# A helical minibinder against adenosylcobinamide kinase

A phenylalanine stands out from a loop of the target, adenosylcobinamide kinase from an uncultured Clostridium species, and the starting binder gathers side chains around its ring. Next to it lie a target helix bearing arginine, threonine, methionine and glutamate, and a second loop containing cysteine and glycine. The binder, 63 residues long, meets this surface with two helices and the loop between them.

Target sequence: MILITGGAFQGKRTYAMEHFQLTADDFVNGADCAEADLFQAKAVTDFQEYVRRVLKEGGDASTLAETLYTENPDILVITNELGSGVIPADPFDRQWREASGRAACDLAKYAVEVYRVVCGIGTVIKE

Starting binder: SKEEQLIAILEQFESAMEATILNLERVISKGKATEEIVEDIIEEAEEAVKYYGEQLEAVLESN

In silico complex, binder last:
Amino acid sequence: MILITGGAFQGKRTYAMEHFQLTADDFVNGADCAEADLFQAKAVTDFQEYVRRVLKEGGDASTLAETLYTENPDILVITNELGSGVIPADPFDRQWREASGRAACDLAKYAVEVYRVVCGIGTVIKE
Amino acid sequence: SKEEQLIAILEQFESAMEATILNLERVISKGKATEEIVEDIIEEAEEAVKYYGEQLEAVLESN
């Protein structure tokens, strides 16, 4: 498993495509993929949106990282850092921010490599 | 306040556009500006414009 994190719109997918030689067709999007697609994909972008979908359906987000690692241990995961800037006023957005942060921490435990992308520049934070 | 929320959104939008510009400059300078890579950078920029436009509208519509 590889984890790529960073702020929204910082060029994380472009970094993954360039650095890991992936194409647009290798990605599923967390905002709209089926669970089965997630378990077979080479990569997923916007994993924080998959967390959001699970929470909106009343599901338990606390096991998502473990389940993903168990079903697809070689996946490359791209997720946004939601913990910067203004604290959300909406209680659901606070729940989502916390759940996404916990999922990212759990993914980082399973990942063999972790990258943080800022302005298109990736920094290795775990290898 | 509404003003503070608008300023924060505009600052985040500026950061996203700066990242887009730097990414384009980097892939061009490295000779890696393939059609697929350039399309990906443009698509992300378009998504950022839409996202921050919706964020601004939401703040302006709030009471």

All structures here are computed, and the effect of each mutation is likewise predicted rather than measured. Each variant is made from the incumbent, the best design so far, and compared with it. Mutations always refer to the binder.

## Helix 2 and the phenylalanine loop

The first variant is Glu36Ser + Glu44Leu, both in helix 2. Glu36 rests against target Met17 and Thr23 and hydrogen-bonds to the backbone of Ala24, while Glu44 lies against target Phe9 and bonds to the backbone of Gly11. According to the structural model, the pair decreases binding. The variant has no reliable placement on the target. Leucine cannot keep the Gly11 bond, a plausible cause, although the two mutations are not separated.

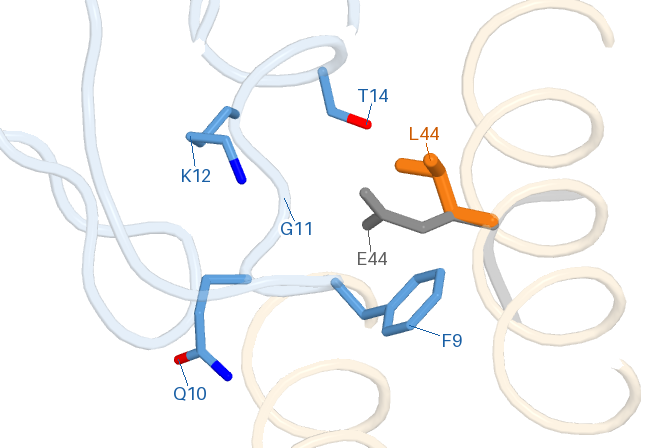
Glu44Leu, laid onto the earlier design's pose, with the old side chain gray, the new one orange, and target Phe9, Gln10, Gly11, Lys12 and Thr14 blue. These views use one predicted model apiece and draw its polar contacts as dashes; the discussion ignores those that don't recur across predictions.

Consider Glu44Pro + Glu47Asp, which replaces the same Gly11-bonded glutamate and shortens another that only grazes target Phe9. Relative to the incumbent, predicted affinity is essentially neither raised nor lowered. The binder shifts: Pro44 hardly reaches Phe9, but Asp47 settles against it, and helix 1 finds new contacts with target Val86, Gln10 and Cys119 as Leu22 and Glu36 lose packing. Gains and losses appear to cancel, and the starting design stays.

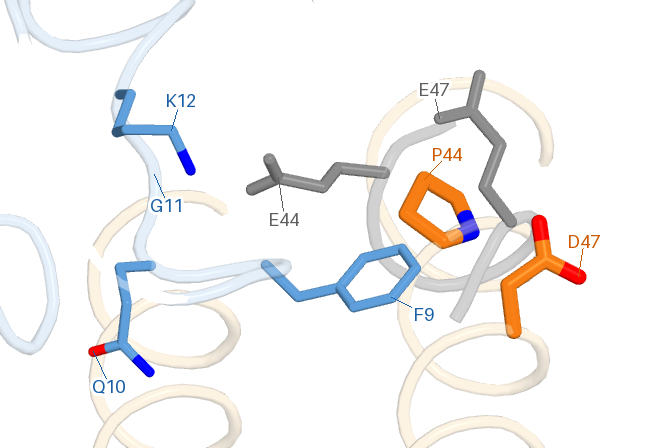
Glu44Pro + Glu47Asp beside target Phe9, Gln10, Gly11 and Lys12.

## Helix 1 and the cysteine loop

Val27Tyr enlarges a helix 1 residue that has no lasting contact with the target. When binding is evaluated in the model, the mutation helps, and this variant becomes the incumbent. Tyr27 lies against target Thr14 and Glu18, one helical turn apart. The ring probably fills a gap that valine cannot span, outweighing the packing lost between binder Ala19 and target Gln10 and between binder Leu22 and target Cys119.

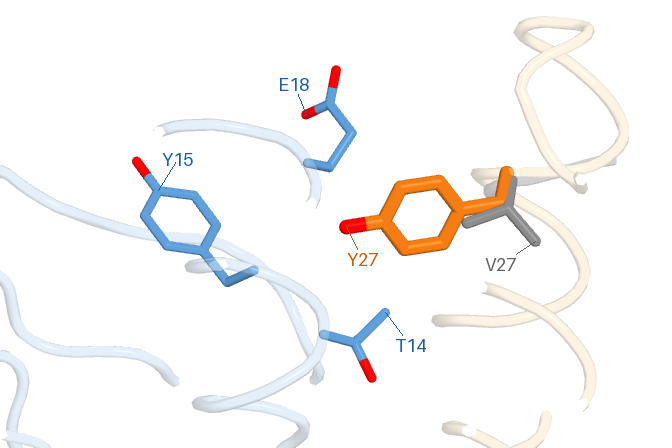
Val27Tyr with target Thr14, Tyr15 and Glu18.

One turn earlier, Asn23Ile replaces a residue that now just brushes target Gly11, Thr14 and Gly120. The model indicates that this decreases binding. No dependable pose emerges, so contacts cannot explain the loss, though a polar amide may suit the nearby loop backbone in this setting.

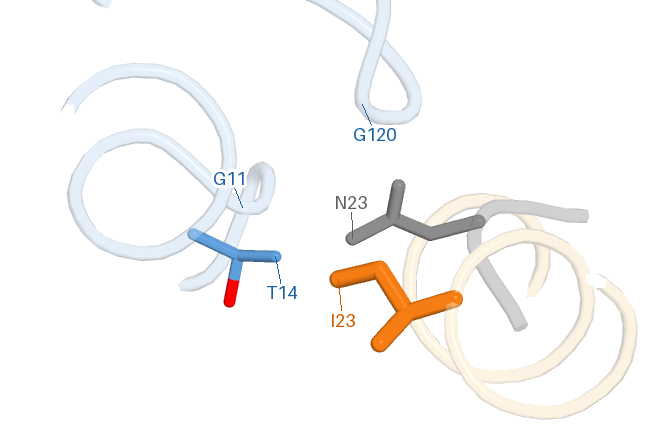
Asn23Ile with target Gly11, Thr14 and Gly120.

Now take Asn23Ile + Arg26Lys, which also replaces an arginine that leans on target Gly120 and hydrogen-bonds to the backbone of both Cys119 and Gly120. Modelled affinity is lowered relative to the incumbent. Here Ile23 nestles against target Gln10, Cys119 and Gly120, while Lys26 keeps only the Gly120 bond. The added packing seemingly fails to repay the lost polar contacts.

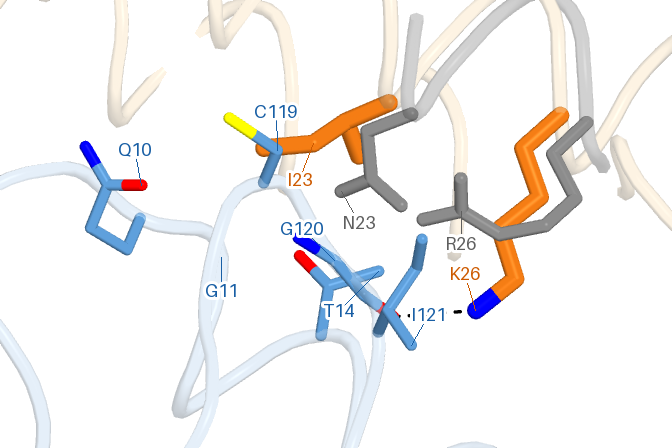
Asn23Ile + Arg26Lys among target Gln10, Gly11, Thr14, Cys119, Gly120 and Ile121.

## Across the binding face and beyond its edge

Lys32Asn + Glu36Trp + Ala48Tyr spans the site. Lys32, in the binder's loop, forms a salt bridge with target Glu18; Glu36 meets target Met17, Thr23 and Ala24; and Ala48 sits against target Phe9. Evaluated computationally, the combination hurts binding badly. The model cannot place the variant with confidence. Loss of the salt bridge, crowding by either new ring, or both could be responsible.

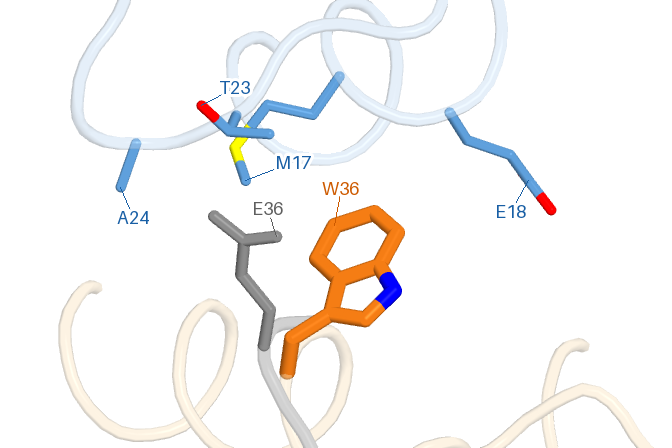
Glu36Trp with target Met17, Glu18, Thr23 and Ala24.

Tyr27Trp + Glu44Tyr alters the ring lying on target Thr14 and Glu18 and the glutamate meeting target Phe9 and Gly11. According to the model, binding decreases greatly. The bound arrangement becomes uncertain. Tryptophan may be too broad for its place, and tyrosine is probably a poor substitute for a carboxylate held against a loop backbone.

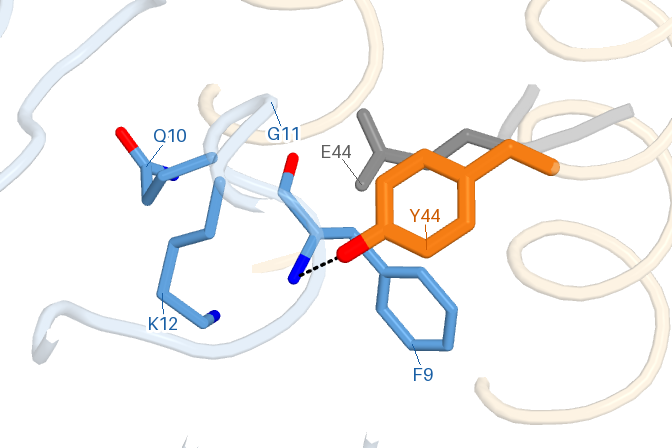
Glu44Tyr beside target Phe9, Gln10, Gly11 and Lys12.

Consider Gln5Met, near the start of helix 1, where the glutamine makes no persistent target contact. Expected affinity is about level with that of the incumbent, which is retained. Methionine also stays clear of the target, presumably the reason the change matters so little.

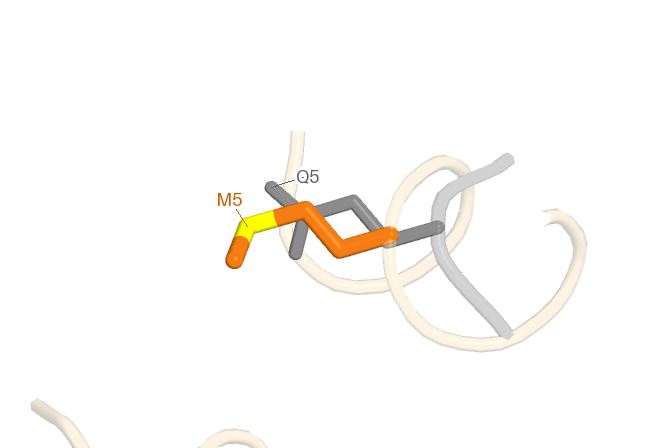
Gln5Met, with no target residue near enough to draw.

## The target helix around Thr14

Asn23Ile + Arg26Lys + Asp40Ser joins the earlier pair by the cysteine loop to a change in helix 2. Asp40 presses against target Arg13, Thr14 and Met17, forms a salt bridge with Arg13, and hydrogen-bonds to the side chain and backbone of Thr14. In the computed evaluation the combination helps binding, and all three mutations are carried forward.

Ser40 hydrogen-bonds to Arg13 and Thr14 and still touches Met17, while Ile23 and Lys26 repeat the contacts they make as a pair. Since that pair alone is unfavorable, the improvement can be traced to Asp40Ser, at least in this background. A small hydroxyl may fit closer to the target helix and cost less to strip of water than a carboxylate, which would make the salt bridge worth giving up.

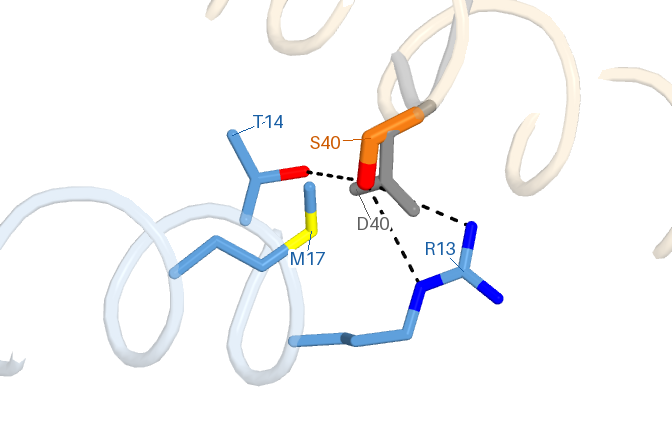
Asp40Ser with target Arg13, Thr14 and Met17.

Lys26Arg + Tyr27Val restores two starting residues, replacing the lysine bonded to target Gly120 and the ring on target Thr14 and Glu18. The structural model predicts a large decrease in binding. Arg26 leans on target Ile121, and Val27 holds no contact. Binder Ile37 trades target Thr14 for Met17, Ser40 loses its bond to Thr14, and Ile23 leaves target Gln10. Given the earlier benefit of tyrosine alone, its removal is the likelier cause.

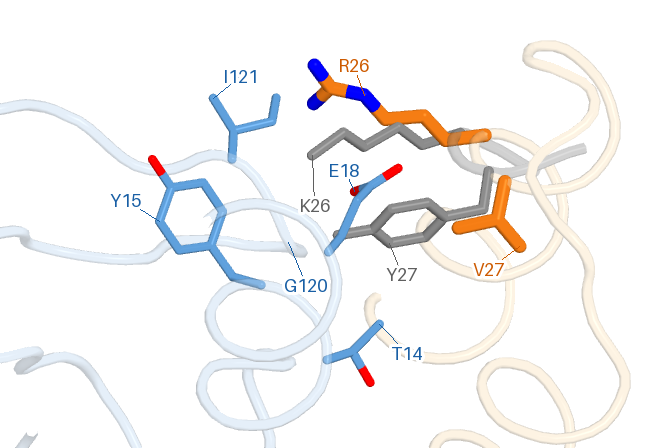
Lys26Arg + Tyr27Val with target Thr14, Tyr15, Glu18, Gly120 and Ile121.

Take Tyr27Asn + Ser40Thr, which changes both the ring resting on target Thr14 and Glu18 and the hydroxyl bonded to target Arg13 and Thr14. Against the incumbent, predicted affinity is sharply lowered. Asn27 only skims the tyrosine's partners, and Thr40 touches target Met17 without serine's hydrogen bonds. Binder Lys32 and Ile23 part from target Glu18 and Gln10, although Glu44 gains a salt bridge to target Arg13 and Ile37 reaches Met17. Asparagine may be too small, and threonine's methyl group may turn its hydroxyl aside.

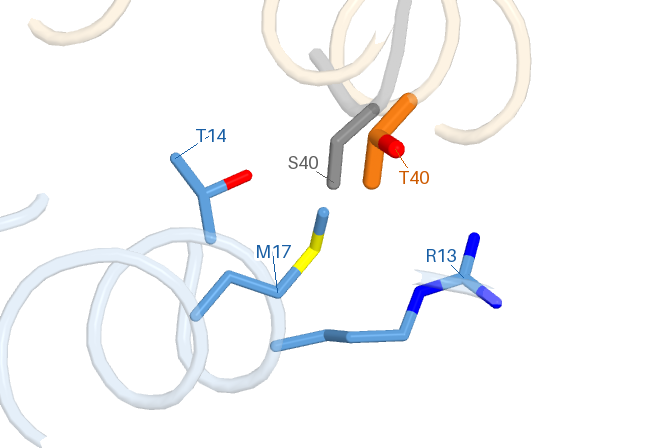
Ser40Thr with target Arg13, Thr14 and Met17.

In Lys32Arg + Ile41Thr + Tyr51Trp, the original residues contact target Glu18, Thr14 and Phe9, respectively. On evaluation, the set greatly hurts modelled binding. Arg32 keeps the salt bridge and Trp51 stays on Phe9, but Thr41 scarcely reaches Thr14, and binder Ile23 loses target Gln10. Thinner hydrophobic cover over Thr14 is a reasonable suspect, though no variant tests it alone.

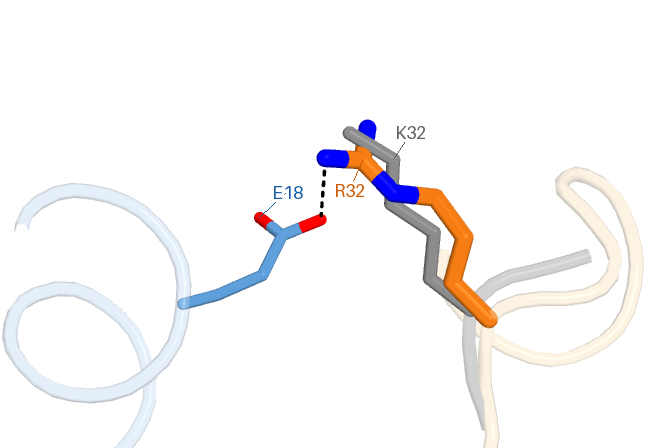
Lys32Arg beside target Glu18.

Lys26Ile + Ser40Thr + Glu44Leu replaces the residues that hydrogen-bond to target Gly120, to Arg13 and Thr14, and to Gly11. By the model's account, binding decreases steeply. No trustworthy pose remains. Isoleucine and leucine side chains cannot form hydrogen bonds, so the binder probably loses polar anchors at both target loops at once.

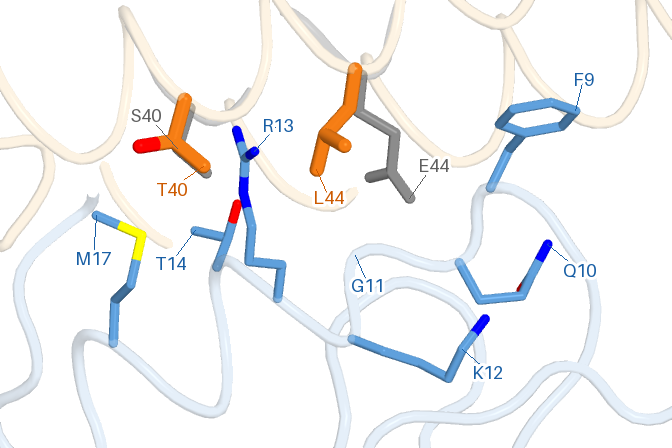
Glu44Leu and Ser40Thr, laid onto the earlier design's pose, with target Phe9 through Thr14 and Met17.

## The rim of the site and its surroundings

Consider Glu36His + Tyr52Trp, at opposite ends of the contact face of helix 2. Glu36 meets target Met17, Thr23 and Ala24, and Tyr52 flanks target Phe9. Computed affinity falls far below the incumbent's. His36 retains only a glancing contact with Met17, as does Trp52 with Phe9. Either loss may contribute, and a larger ring evidently does not guarantee closer packing.

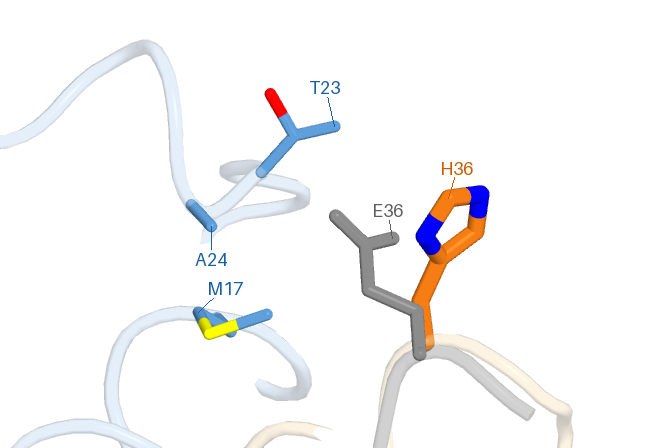
Glu36His with target Met17, Thr23 and Ala24.

Ile21Lys puts a charge at a helix 1 position that does not regularly touch the target. As evaluated by the model, it neither helps nor hurts binding appreciably, and it is not kept. Lys21 finds no target partner either, consistent with a position outside the interface.

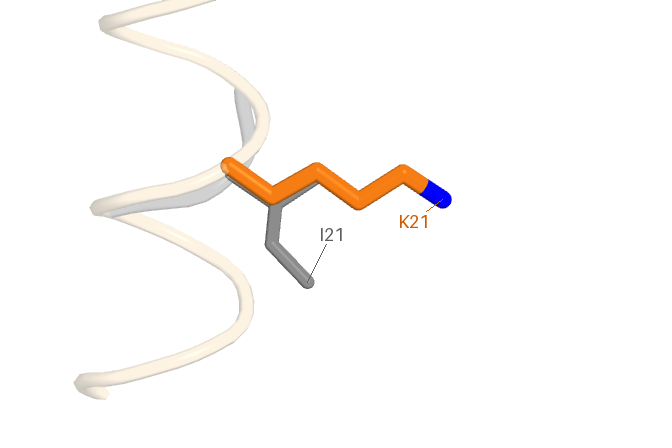
Ile21Lys, with no target residue within drawing distance.

Thr20Ser + Lys30Glu changes two more helix 1 residues without stable target contacts. According to the structural model, the pair increases binding, and it enters the incumbent. Neither new residue engages the target, but binder Lys26 now rests on target Ile121 and Ser40 packs against target Thr14. A subtle change in seating or charge balance is possible; direct contacts at the mutated positions offer no explanation.

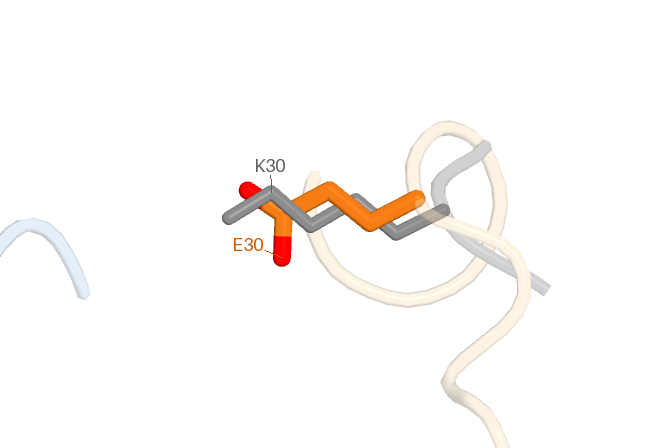
Lys30Glu, with no target residue close enough to show.

Next consider Tyr27Lys + Glu36Asp + Tyr52Asp. The tyrosines cover target Thr14 and Glu18 on one side and Phe9 on the other, while Glu36 reaches target Met17, Thr23 and Ala24. Predicted affinity is greatly lowered relative to the incumbent. The model finds no convincing placement, plausibly because two broad aromatic surfaces give way to charged groups that prefer water.

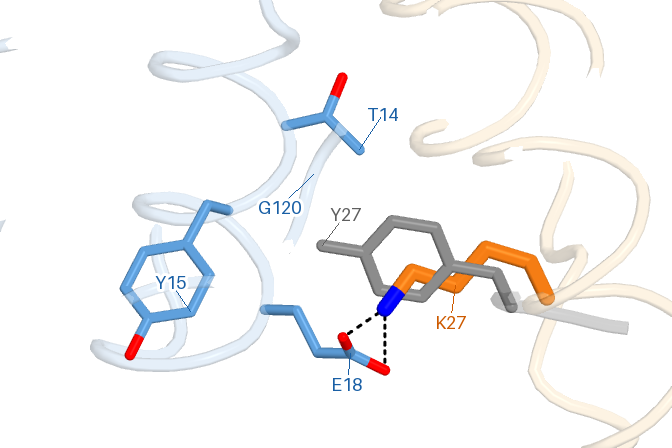
Tyr27Lys with target Thr14, Tyr15, Glu18 and Gly120.

Phe13Leu + Met17Leu + Glu36Ala changes the binder's own Phe13 and Met17, neither in steady contact with the target, and trims the glutamate that meets target Met17, Thr23 and Ala24. Evaluation shows that the set helps predicted binding, and it is carried forward. The leucines stay off the target and Ala36 merely grazes target Met17, so contacts do not explain the gain. Leucine and alanine both favor helices and might steady the binder's fold. Whichever mutation is responsible, the contacts of Glu36 are dispensable here.

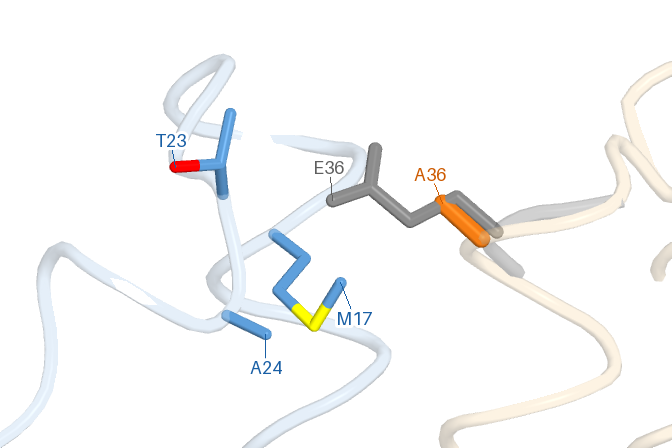
Glu36Ala with target Met17, Thr23 and Ala24.

In Ala16Gly + Ala19Val + Ile37Ala, the original Ala16 sits against target Phe9, Ala19 lightly touches target Phe9, Gln10 and Cys119, and Ile37 lies on target Thr14 and Glu18. The model predicts that binding decreases greatly. It yields no secure pose. Glycine may loosen helix 1, valine may crowd the target loops, and alanine may leave a hollow over Thr14, but these effects cannot be separated.

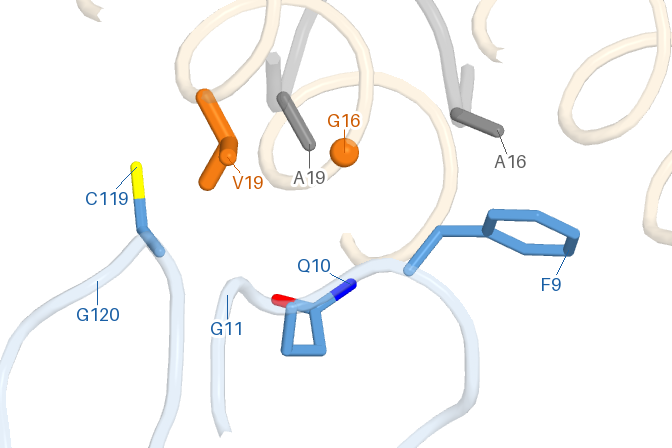
Ala19Val and Ala16Gly with target Phe9, Gln10, Gly11, Cys119 and Gly120.

## The interface as a whole

The best design carries Phe13Leu + Met17Leu + Thr20Ser + Asn23Ile + Arg26Lys + Val27Tyr + Lys30Glu + Glu36Ala + Asp40Ser. It is predicted to bind far better than the starting design, and its interface is modelled with confidence.

Final binder: SKEEQLIAILEQLESALEASILILEKYISEGKATEAIVESIIEEAEEAVKYYGEQLEAVLESN

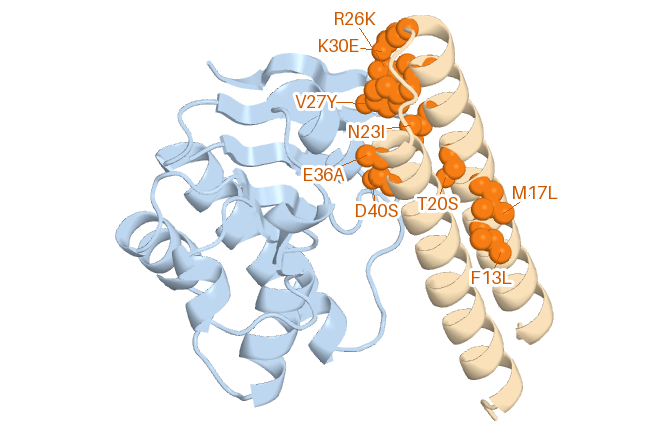
The whole final complex, with the target pale blue, the binder pale orange, and side chains that differ from the start as orange spheres.

The predictions favor a binder that closely covers target Thr14 and Glu18. The clearest preferences are for tyrosine at binder position 27 and, alongside Ile23 and Lys26, a small serine at 40 that hydrogen-bonds to target Arg13 and Thr14. Isoleucines at 37 and 41 complete the hydrophobic cover. Around it, binder Lys32 pairs with target Glu18, and binder Glu43 and Glu47 with target Arg13, although Glu47 also lies near the like charge of target Asp46.

At target Phe9, the favored arrangement combines small alanines at binder positions 16 and 48, tyrosines at 51 and 52, and a glutamate at 44 that also bonds to the backbone of target Gly11. At the cysteine loop, binder Ile23 and Lys26 supply packing, but they appear in improved designs only together with Ser40. Position 36 can be as small as alanine, and the substitutions tried at 5 and 21 make little difference.

The predictions argue against replacing Tyr27, putting threonine at 40 or leucine or tyrosine at 44, shrinking the isoleucines over Thr14, and enlarging the side chains around Phe9. These cautions come from variants with several mutations, so each is less certain than the preference for a tyrosine and a serine against the target helix.